The target is the aldehyde-activating protein from Rhizobium.

Target sequence: MTRLATCCCGELSATTNGPPAMVALCNCRSCQRRTGSAFGVAVLFNSENVQCAGEAKGYTRAGDSGHDVTFNFCPGCGTTVYWMPDAYPGFTAVGLGCFEDPSGLEPETVVYGRLQHPWVKLQAG

Starting nanobody (VHH), numbered sequentially along the chain: QLQLVESGGGLVQAGGSMRLSCAASRNVEKDFVGWHRQAPGKQRELVAKILREFGYYADSVKGRFTISRDNTKNTVYLQMNSLKVEDTAVYYCAALEISIQEYYWGQGTQVTVSS

Modelled complex:
Amino acid sequence: MTRLATCCCGELSATTNGPPAMVALCNCRSCQRRTGSAFGVAVLFNSENVQCAGEAKGYTRAGDSGHDVTFNFCPGCGTTVYWMPDAYPGFTAVGLGCFEDPSGLEPETVVYGRLQHPWVKLQAG
Amino acid sequence: QLQLVESGGGLVQAGGSMRLSCAASRNVEKDFVGWHRQAPGKQRELVAKILREFGYYADSVKGRFTISRDNTKNTVYLQMNSLKVEDTAVYYCAALEISIQEYYWGQGTQVTVSS
């Protein structure tokens, strides 16, 4: 199955092939700030199954695990589309909200659940 | 607390094979589980990691080492073929519990490759 993920303006994209290795909902403060939302949702793929197109600008920070993460965002519209966490070598994460059709990409792992806002209710499973 | 117990290390001649096992105290299918090694006087380095069916390997071991798992035994394996003297190290099983972003480490097992 091939899926397309794009930034808001369509200039930066990631094409994915096959199933994700994991879909994770992350409550850490960095993911909240990056998305401007209550949490971020990352769809993790083997990097060999992700083809990126368009111009991206990178932002690198140390992750909570002590490894660097470089986020790739569209310089025109600011949307972060994909990133390669150094803690997960050989894997590329794609933002769930960037997919044209995110059906079947339900989160199966909640990261930093202790930081989940009390008004958010997540349906397991 | 996730506990990891390595086994299978020892002495082997160059060109030989060895399999390491890492028994986890619970199911680890949704965690990154892998092997790191530390040779004398060197920094600890990643050898291989697995998440579900998706494996990753350091360039120095690609084609020679295979990581695999048996979820019925909560065990992750490292099959090491075509061993070289430079593979001599203490091998540590490590798991990254993704939900809380914490690493857990085994005690290590010595692998010695003689020429």
């Amino acid at each position: 199955m091939t899926r397309l993920a794009t930034c808001c303006c369509g200039e930066l994209s990631a094409t994915t092939n096959g199933p994700p290795a994991m879909v994770a909902l992350c409550n850490c403060r960095s993911c909240q700030r990056r998305t401007g939302s209550a949490f971020g949702v990352a769809v993790l793929f083997n990097s060999e199954n992700v083809q990126c197109a368009g111009e991206a600008k990178g932002y690198t920070r140390a992750g909570d695990s002590g490894h660097d993460v470089t986020f790739n965002f569209c310089p025109g519209c600011g949307t972060t589309v994909y990133w390669m966490p150094d803690a997960y070598p050989g894997f590329t994460a794609v933002g769930l909200g960037c997919f044209e059709d995110p059906s079947g990409l339900e989160p199966e792992t909640v990261v930093y659940g202790r930081l989940q806002h009390p008004w958010v209710k997540l349906q397991a499973g | 607390q996730l506990q990891l117990v390595e086994s299978g290390g020892g002495l082997v001649q160059a060109g030989g094979s060895m399999r390491l096992s890492c028994a986890a105290s619970r199911n680890v299918e949704k965690d990154f589980v892998g092997w790191h090694r530390q040779a004398p006087g060197k920094q600890r380095e990643l050898v291989a990691k697995i998440l579900r069916e998706f494996g990753y390997y350091a360039d120095s071991v690609k084609g020679r080492f295979t990581i695999s798992r048996d979820n019925t035994k909560n065990t992750v394996y490292l099959q090491m073929n075509s061993l070289k003297v430079e593979d001599t190290a203490v091998y540590y099983c490590a798991a990254l519990e993704i939900s809380i972003q914490e690493y857990y480490w085994g005690q290590g097992t010595q692998v010695t490759v003689s020429s």

None of these binders has been made or tested, so all structures and effects on binding are predictions.

What happens when the starting binder takes the substitutions F32M, R52Y and Y103T?

Prediction: The mutant scores far below the start, which remains the working design. Binder F32 originally rests against target L44, Y88 and F91, while R52 hydrogen-bonds to the target's A21 backbone and forms a salt bridge with its E108. Binder Y103 hardly reaches the target. Tyrosine cannot supply arginine's charge, but the mutant cannot be placed reliably, so its contacts are unknown.

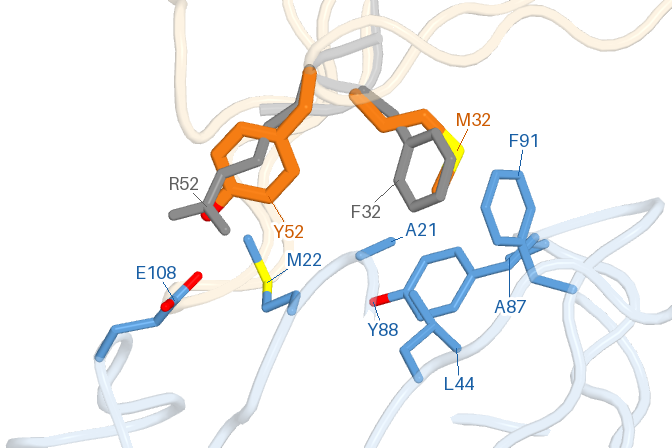
R52Y and F32M overlaid on the earlier pose near target A21, Y88, F91 and E108, with old side chains gray, new ones orange and target residues blue. Dashes in these pictures mark polar contacts in a single prediction; some don't hold up in repeat predictions, and the text doesn't count them.

How does the binder fare with K30I, R52H and I100F?

Prediction: These substitutions are expected to reduce affinity sharply. Binder K30 and I100 only graze the target, which makes the loss of R52 a plausible cause: histidine is shorter and mostly neutral, a poor partner for target E108. No dependable complex is available to confirm this.

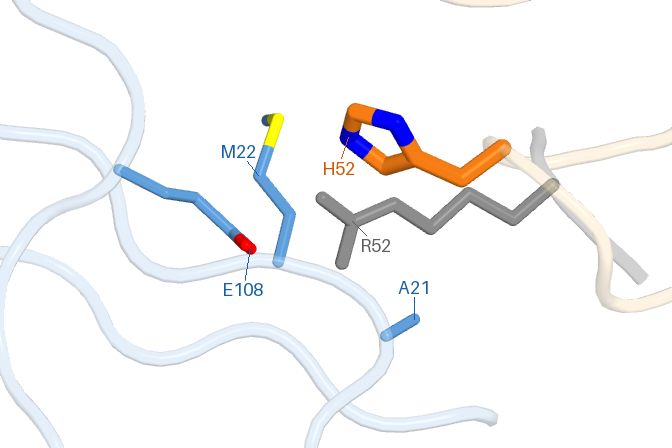
R52H beside target A21, M22 and E108.

What do K30R and L96V do?

Prediction: The pair scores far below the working design, with no clear binding geometry. Arginine preserves the charge at the binder's rim, whereas valine shortens the side chain lying against target Y88 and may fall short of that ring.

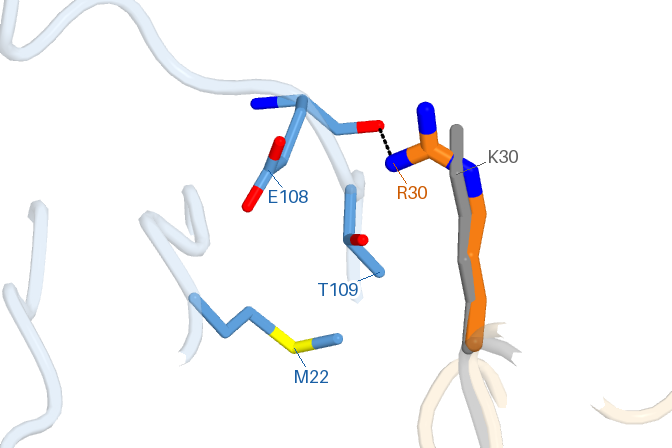
K30R near target M22, E108 and T109.

What follows from R52G, F54L and Y103F?

Prediction: Expected affinity falls steeply, and the mutant's placement is uncertain. Glycine removes the side chain that pairs with target E108, and leucine replaces a ring resting on target A21 and F91. Either could matter more than the hydroxyl lost from the binder's peripheral Y103.

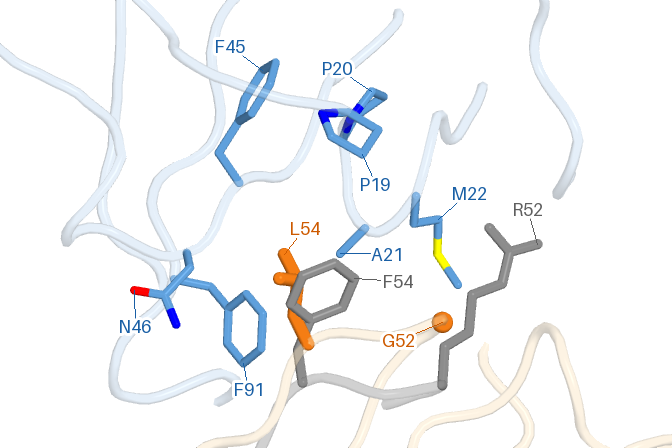
F54L and R52G with target A21, M22, N46 and F91.

How do Y56L, L96N and Q101L affect the design?

Prediction: This mutant lands far below the working design. Beforehand, binder Y56 covers target P89 and G90, while L96 leans on target Y88 and Q101 hydrogen-bonds to it. Polar asparagine may suit that aromatic surface poorly, though the new complex is too uncertain to interpret.

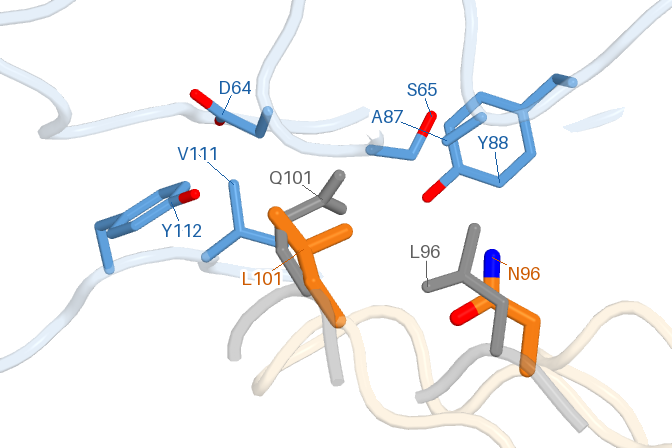
Q101L and L96N near target Y88, V111 and Y112.

What if the binder carries F32L and L51I?

Prediction: The substitutions are expected to reduce affinity greatly, and no trustworthy pose emerges. Binder position 32 loses the ring that meets target L44, Y88 and F91, and position 51, originally against target A21 and M22, now branches nearer the backbone. Both stay hydrophobic, suggesting that shape matters too.

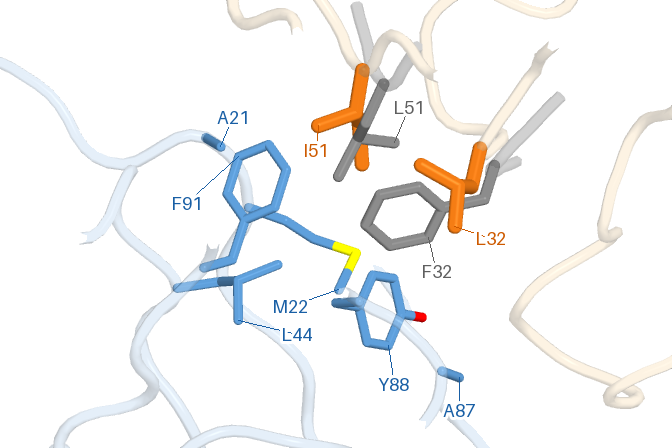
L51I and F32L among target A21, M22, L44, Y88 and F91.

What comes of F54M, Y56V and Q101E?

Prediction: The mutant scores far above the start and becomes the working design. Binder M54 keeps target A21 and F91 and adds N46, while V56 meets target G90 and F91 instead of P89 and G90. Binder E101 stays against target V111 and Y112 but loses the hydrogen bond to Y88. Elsewhere, binder L51 gains target F91, and binder K49 and R52 lose hydrogen bonds to the target backbone. A closer nonpolar fit around target F91 may outweigh these losses, although no single substitution can take the credit.

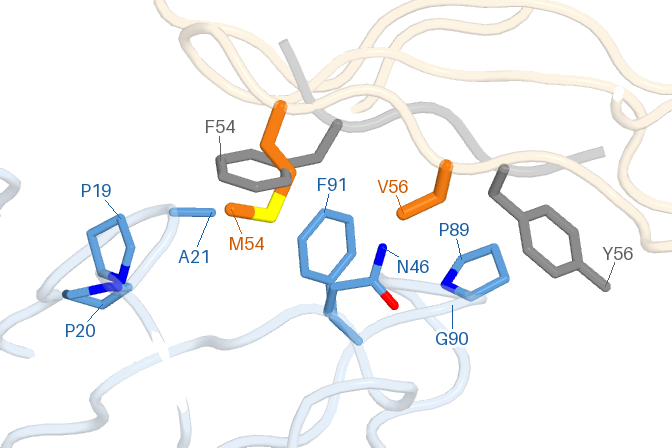
F54M and Y56V with target A21, N46, P89, G90 and F91.

How does this design respond to R52K and L96F?

Prediction: A large drop in affinity is expected. Binder K52 trades arginine's hydrogen bond to target T109 for one to the A21 backbone and a salt bridge with E108. Binder F96 touches target A87 and Y88 just as leucine does. Binder F32 and I98 lose some packing, but the contacts do not clearly explain so large a fall.

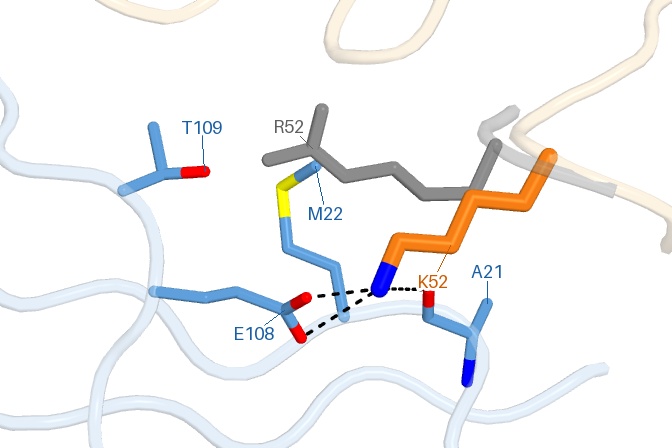
R52K beside target A21, M22, E108 and T109.

What is the effect of R52K, M54L and S99P?

Prediction: The mutant scores far below the working design and has no reliable placement. Binder R52 normally bonds to target T109, and M54 fits against target A21, N46 and F91. Binder S99 shares a backbone hydrogen bond with target Y112, which proline, rigid and lacking an amide hydrogen, could disrupt.

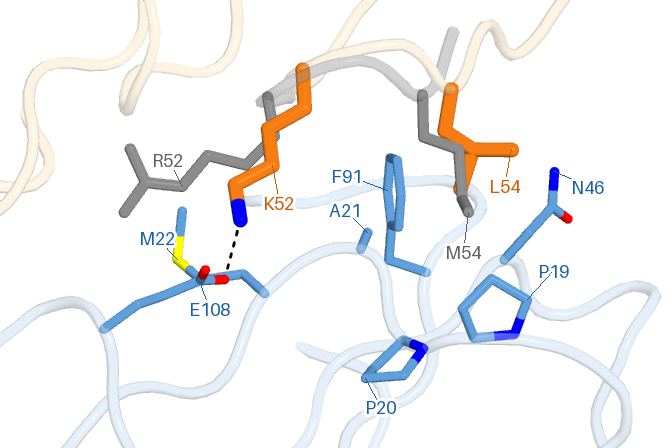
M54L and R52K near target A21, N46, F91 and E108.

Where do I98F and I100V leave the binder?

Prediction: They are expected to reduce affinity. Binder I98 touches target M22 and Y88, whereas phenylalanine leaves M22 and spreads across target A24, L44, Y88, T109 and V111. Binder V100 retains the backbone hydrogen bond to target Y112, but E101 loses target V111. The ring may displace its neighbours even as it broadens its own contact.

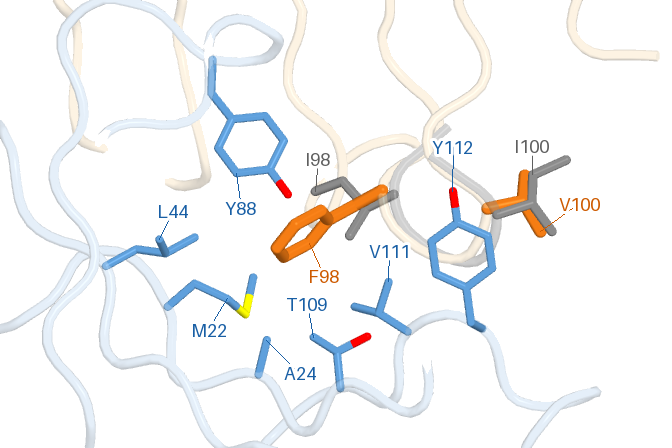
I98F and I100V with target M22, Y88, T109, V111 and Y112.

What happens with G55P and S99T?

Prediction: This pair is expected to enhance affinity, and the mutant becomes the working design. Binder position 55 still only brushes target N46, T99 keeps the backbone hydrogen bond with target Y112, and binder L51 gains target Y88. The contacts explain little; proline may help by stiffening the binder's CDR2 loop.

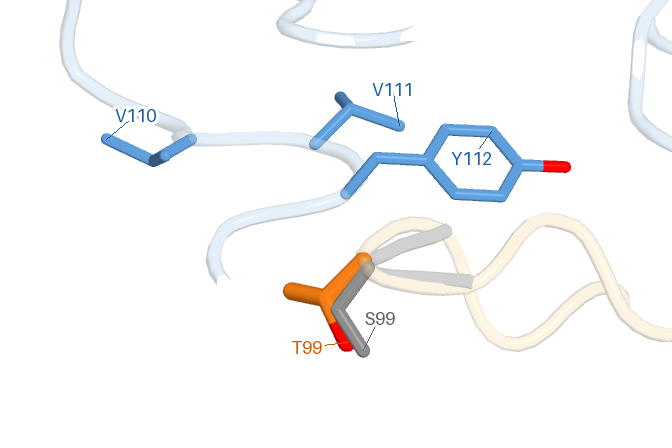
S99T alongside target V110, V111 and Y112.

How does the design fare with F32M, K49I and T99S?

Prediction: The mutant scores above the working design and replaces it. Binder K49 has no stable contact, whereas I49 lies against target P89 and F91. Binder M32 keeps target Y88 but gives up those same two residues, and the restored S99 retains its backbone bond. Isoleucine plausibly suits this nonpolar patch better than charged lysine, taking over part of the role of F32.

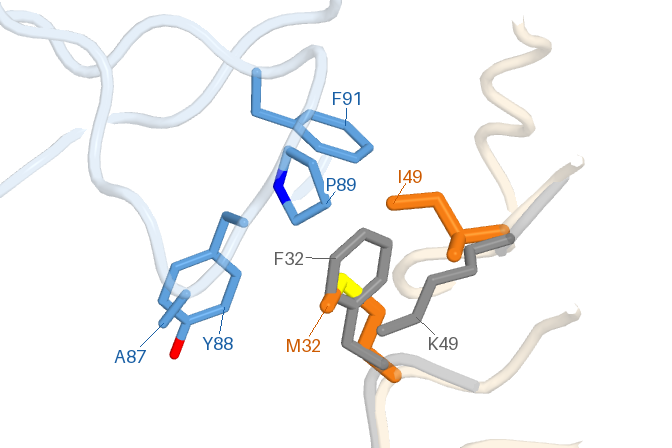
F32M and K49I with target A87, Y88, P89 and F91.

What do R52Y, V56H and I98F bring?

Prediction: Together they are expected to reduce affinity. Binder Y52 keeps target M22 and the hydrogen bond to T109, but loses A21 and the E108 salt bridge. Binder H56 retains valine's partners, and F98 adds target Y88 and T109. The extra packing may not repay the lost charge pair.

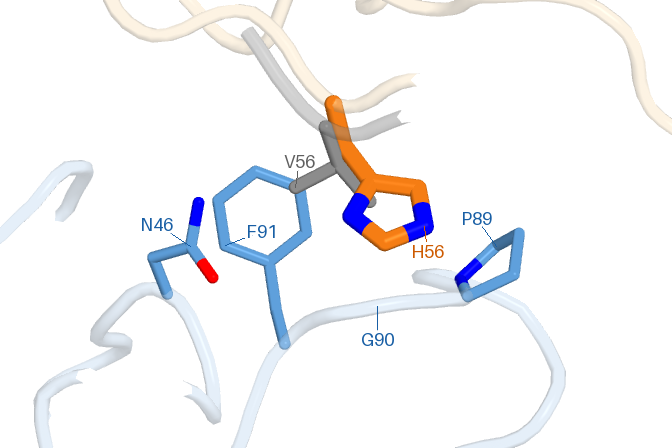
V56H near target N46, P89, G90 and F91.

What if the substitutions are L51V, L96F and I98T?

Prediction: This mutant falls far below the working design. The shorter binder V51 loses target L44 and gains Y88, while F96 keeps target A87 and Y88. Binder T98 stays on target M22, adding T109 and a hydrogen bond to Y88. A poorer hydrophobic fit is possible, but the size of the drop is unexplained.

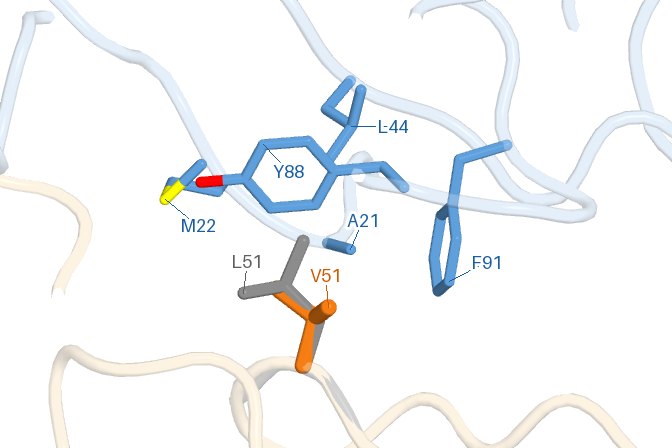
L51V among target A21, M22, L44, Y88 and F91.

How do I49L, L96A and Y103F change things?

Prediction: Affinity is expected to drop markedly. Binder L49 keeps target P89 but loses F91, and A96 no longer holds target A87 and Y88. Binder F103 gains target S65 and H67 but loses tyrosine's hydrogen bond to the A87 backbone. All three loosen contact with one target loop, a likely cause.

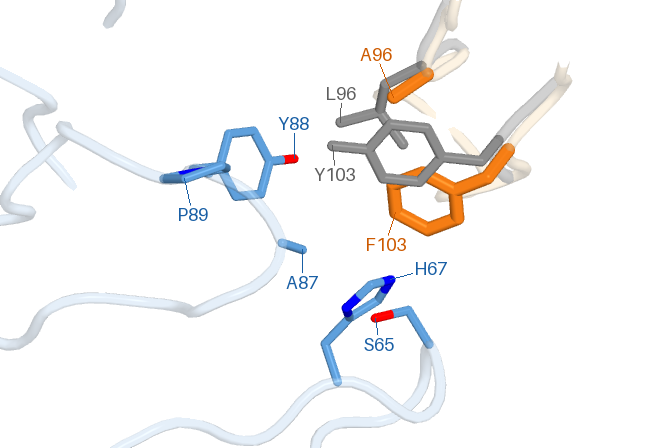
Y103F and L96A with target S65, H67, A87 and Y88.

What results from I100R and E101R?

Prediction: The mutant scores below the working design. Binder R101 gains a salt bridge with target D64 and contact with A87, yet both substituted positions lose their hydrogen bonds to target Y112. The new charge pair may not compensate for a less securely anchored CDR3 loop.

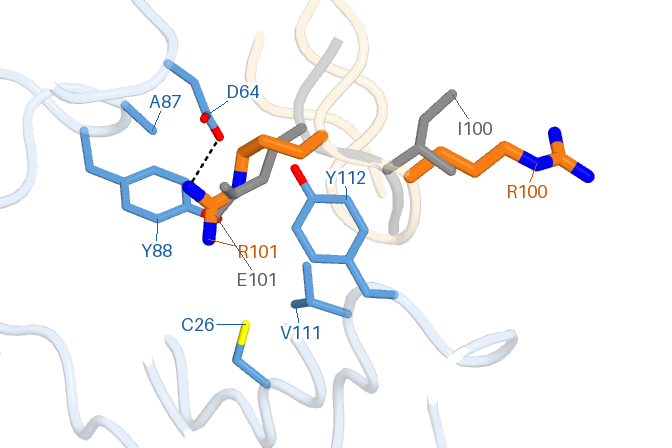
E101R and I100R near target D64, A87, V111 and Y112.

How does the binder respond to R52S, V56S and I98E?

Prediction: These substitutions are expected to reduce affinity severely, leaving no credible pose. The serines replace the binder side chains that pair with target E108 and cover target G90 and F91. Glutamate puts a charge where isoleucine meets nonpolar target M22, probably a costly place to bury one.

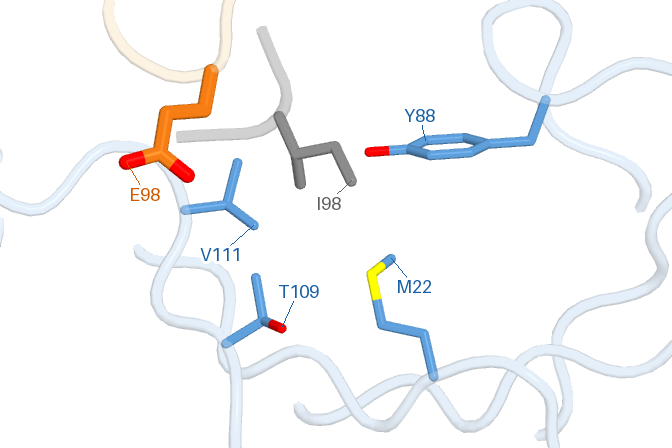
I98E overlaid on the earlier pose, with target M22, Y88, T109 and V111.

What happens when I49K, M54F and E101Q restore the starting residues at those positions?

Prediction: The mutant scores far below the working design. Binder K49 gives up isoleucine's packing on target P89 and F91, while F54 leaves target N46 and F91 for P19 and P20. Binder Q101 hydrogen-bonds to target Y88 instead of Y112. The retreat from target F91 is a plausible cause.

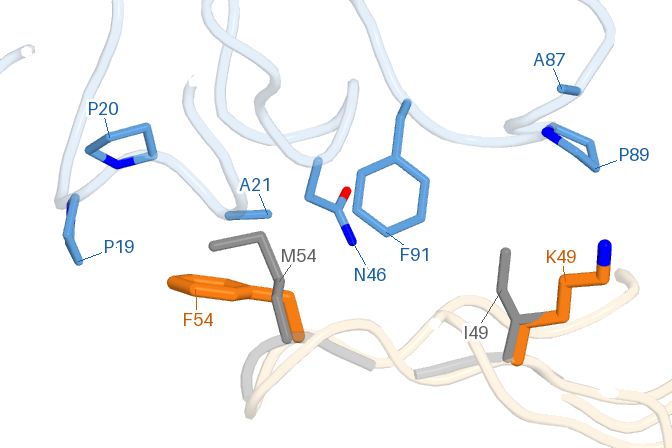
M54F and I49K with target P19, P20, N46, P89 and F91.

The best design overall carries F32M, K49I, M54 in place of F54, G55P, Y56V and Q101E. It scores far above the start, and its interface is predicted with confidence.

Final sequence: QLQLVESGGGLVQAGGSMRLSCAASRNVEKDMVGWHRQAPGKQRELVAIILREMPVYADSVKGRFTISRDNTKNTVYLQMNSLKVEDTAVYYCAALEISIEEYYWGQGTQVTVSS

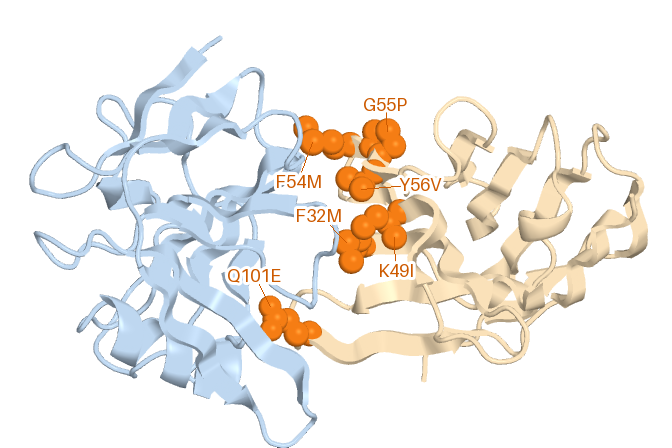
The whole final complex, with the target pale blue, the binder pale orange and side chains that differ from the start as orange spheres.

The predictions favor a binder that surrounds target F91 with nonaromatic, hydrophobic CDR2 side chains: I49, L51, M54 and V56, with proline at 55. They also favor arginine at binder position 52, long enough to lie along target A21 and M22 while bonding to E108 and T109. Binder M32 and L96 cover target Y88, and I98 covers target M22. The binder's backbone at 99 and 100, together with E101, hydrogen-bonds to target Y112, while binder Y103 bonds to the target's A87 backbone.

Every mutant combines substitutions, so preferences at single positions remain inferences. With that caution, the predictions argue against replacing binder R52, even with lysine; against reshaping L51, L96 or I98; against polar residues at 96 or 98; and against proline at 99 or paired arginines at 100 and 101. They favor a well-fitted nonpolar surface and an anchored CDR3 over simply adding contacts.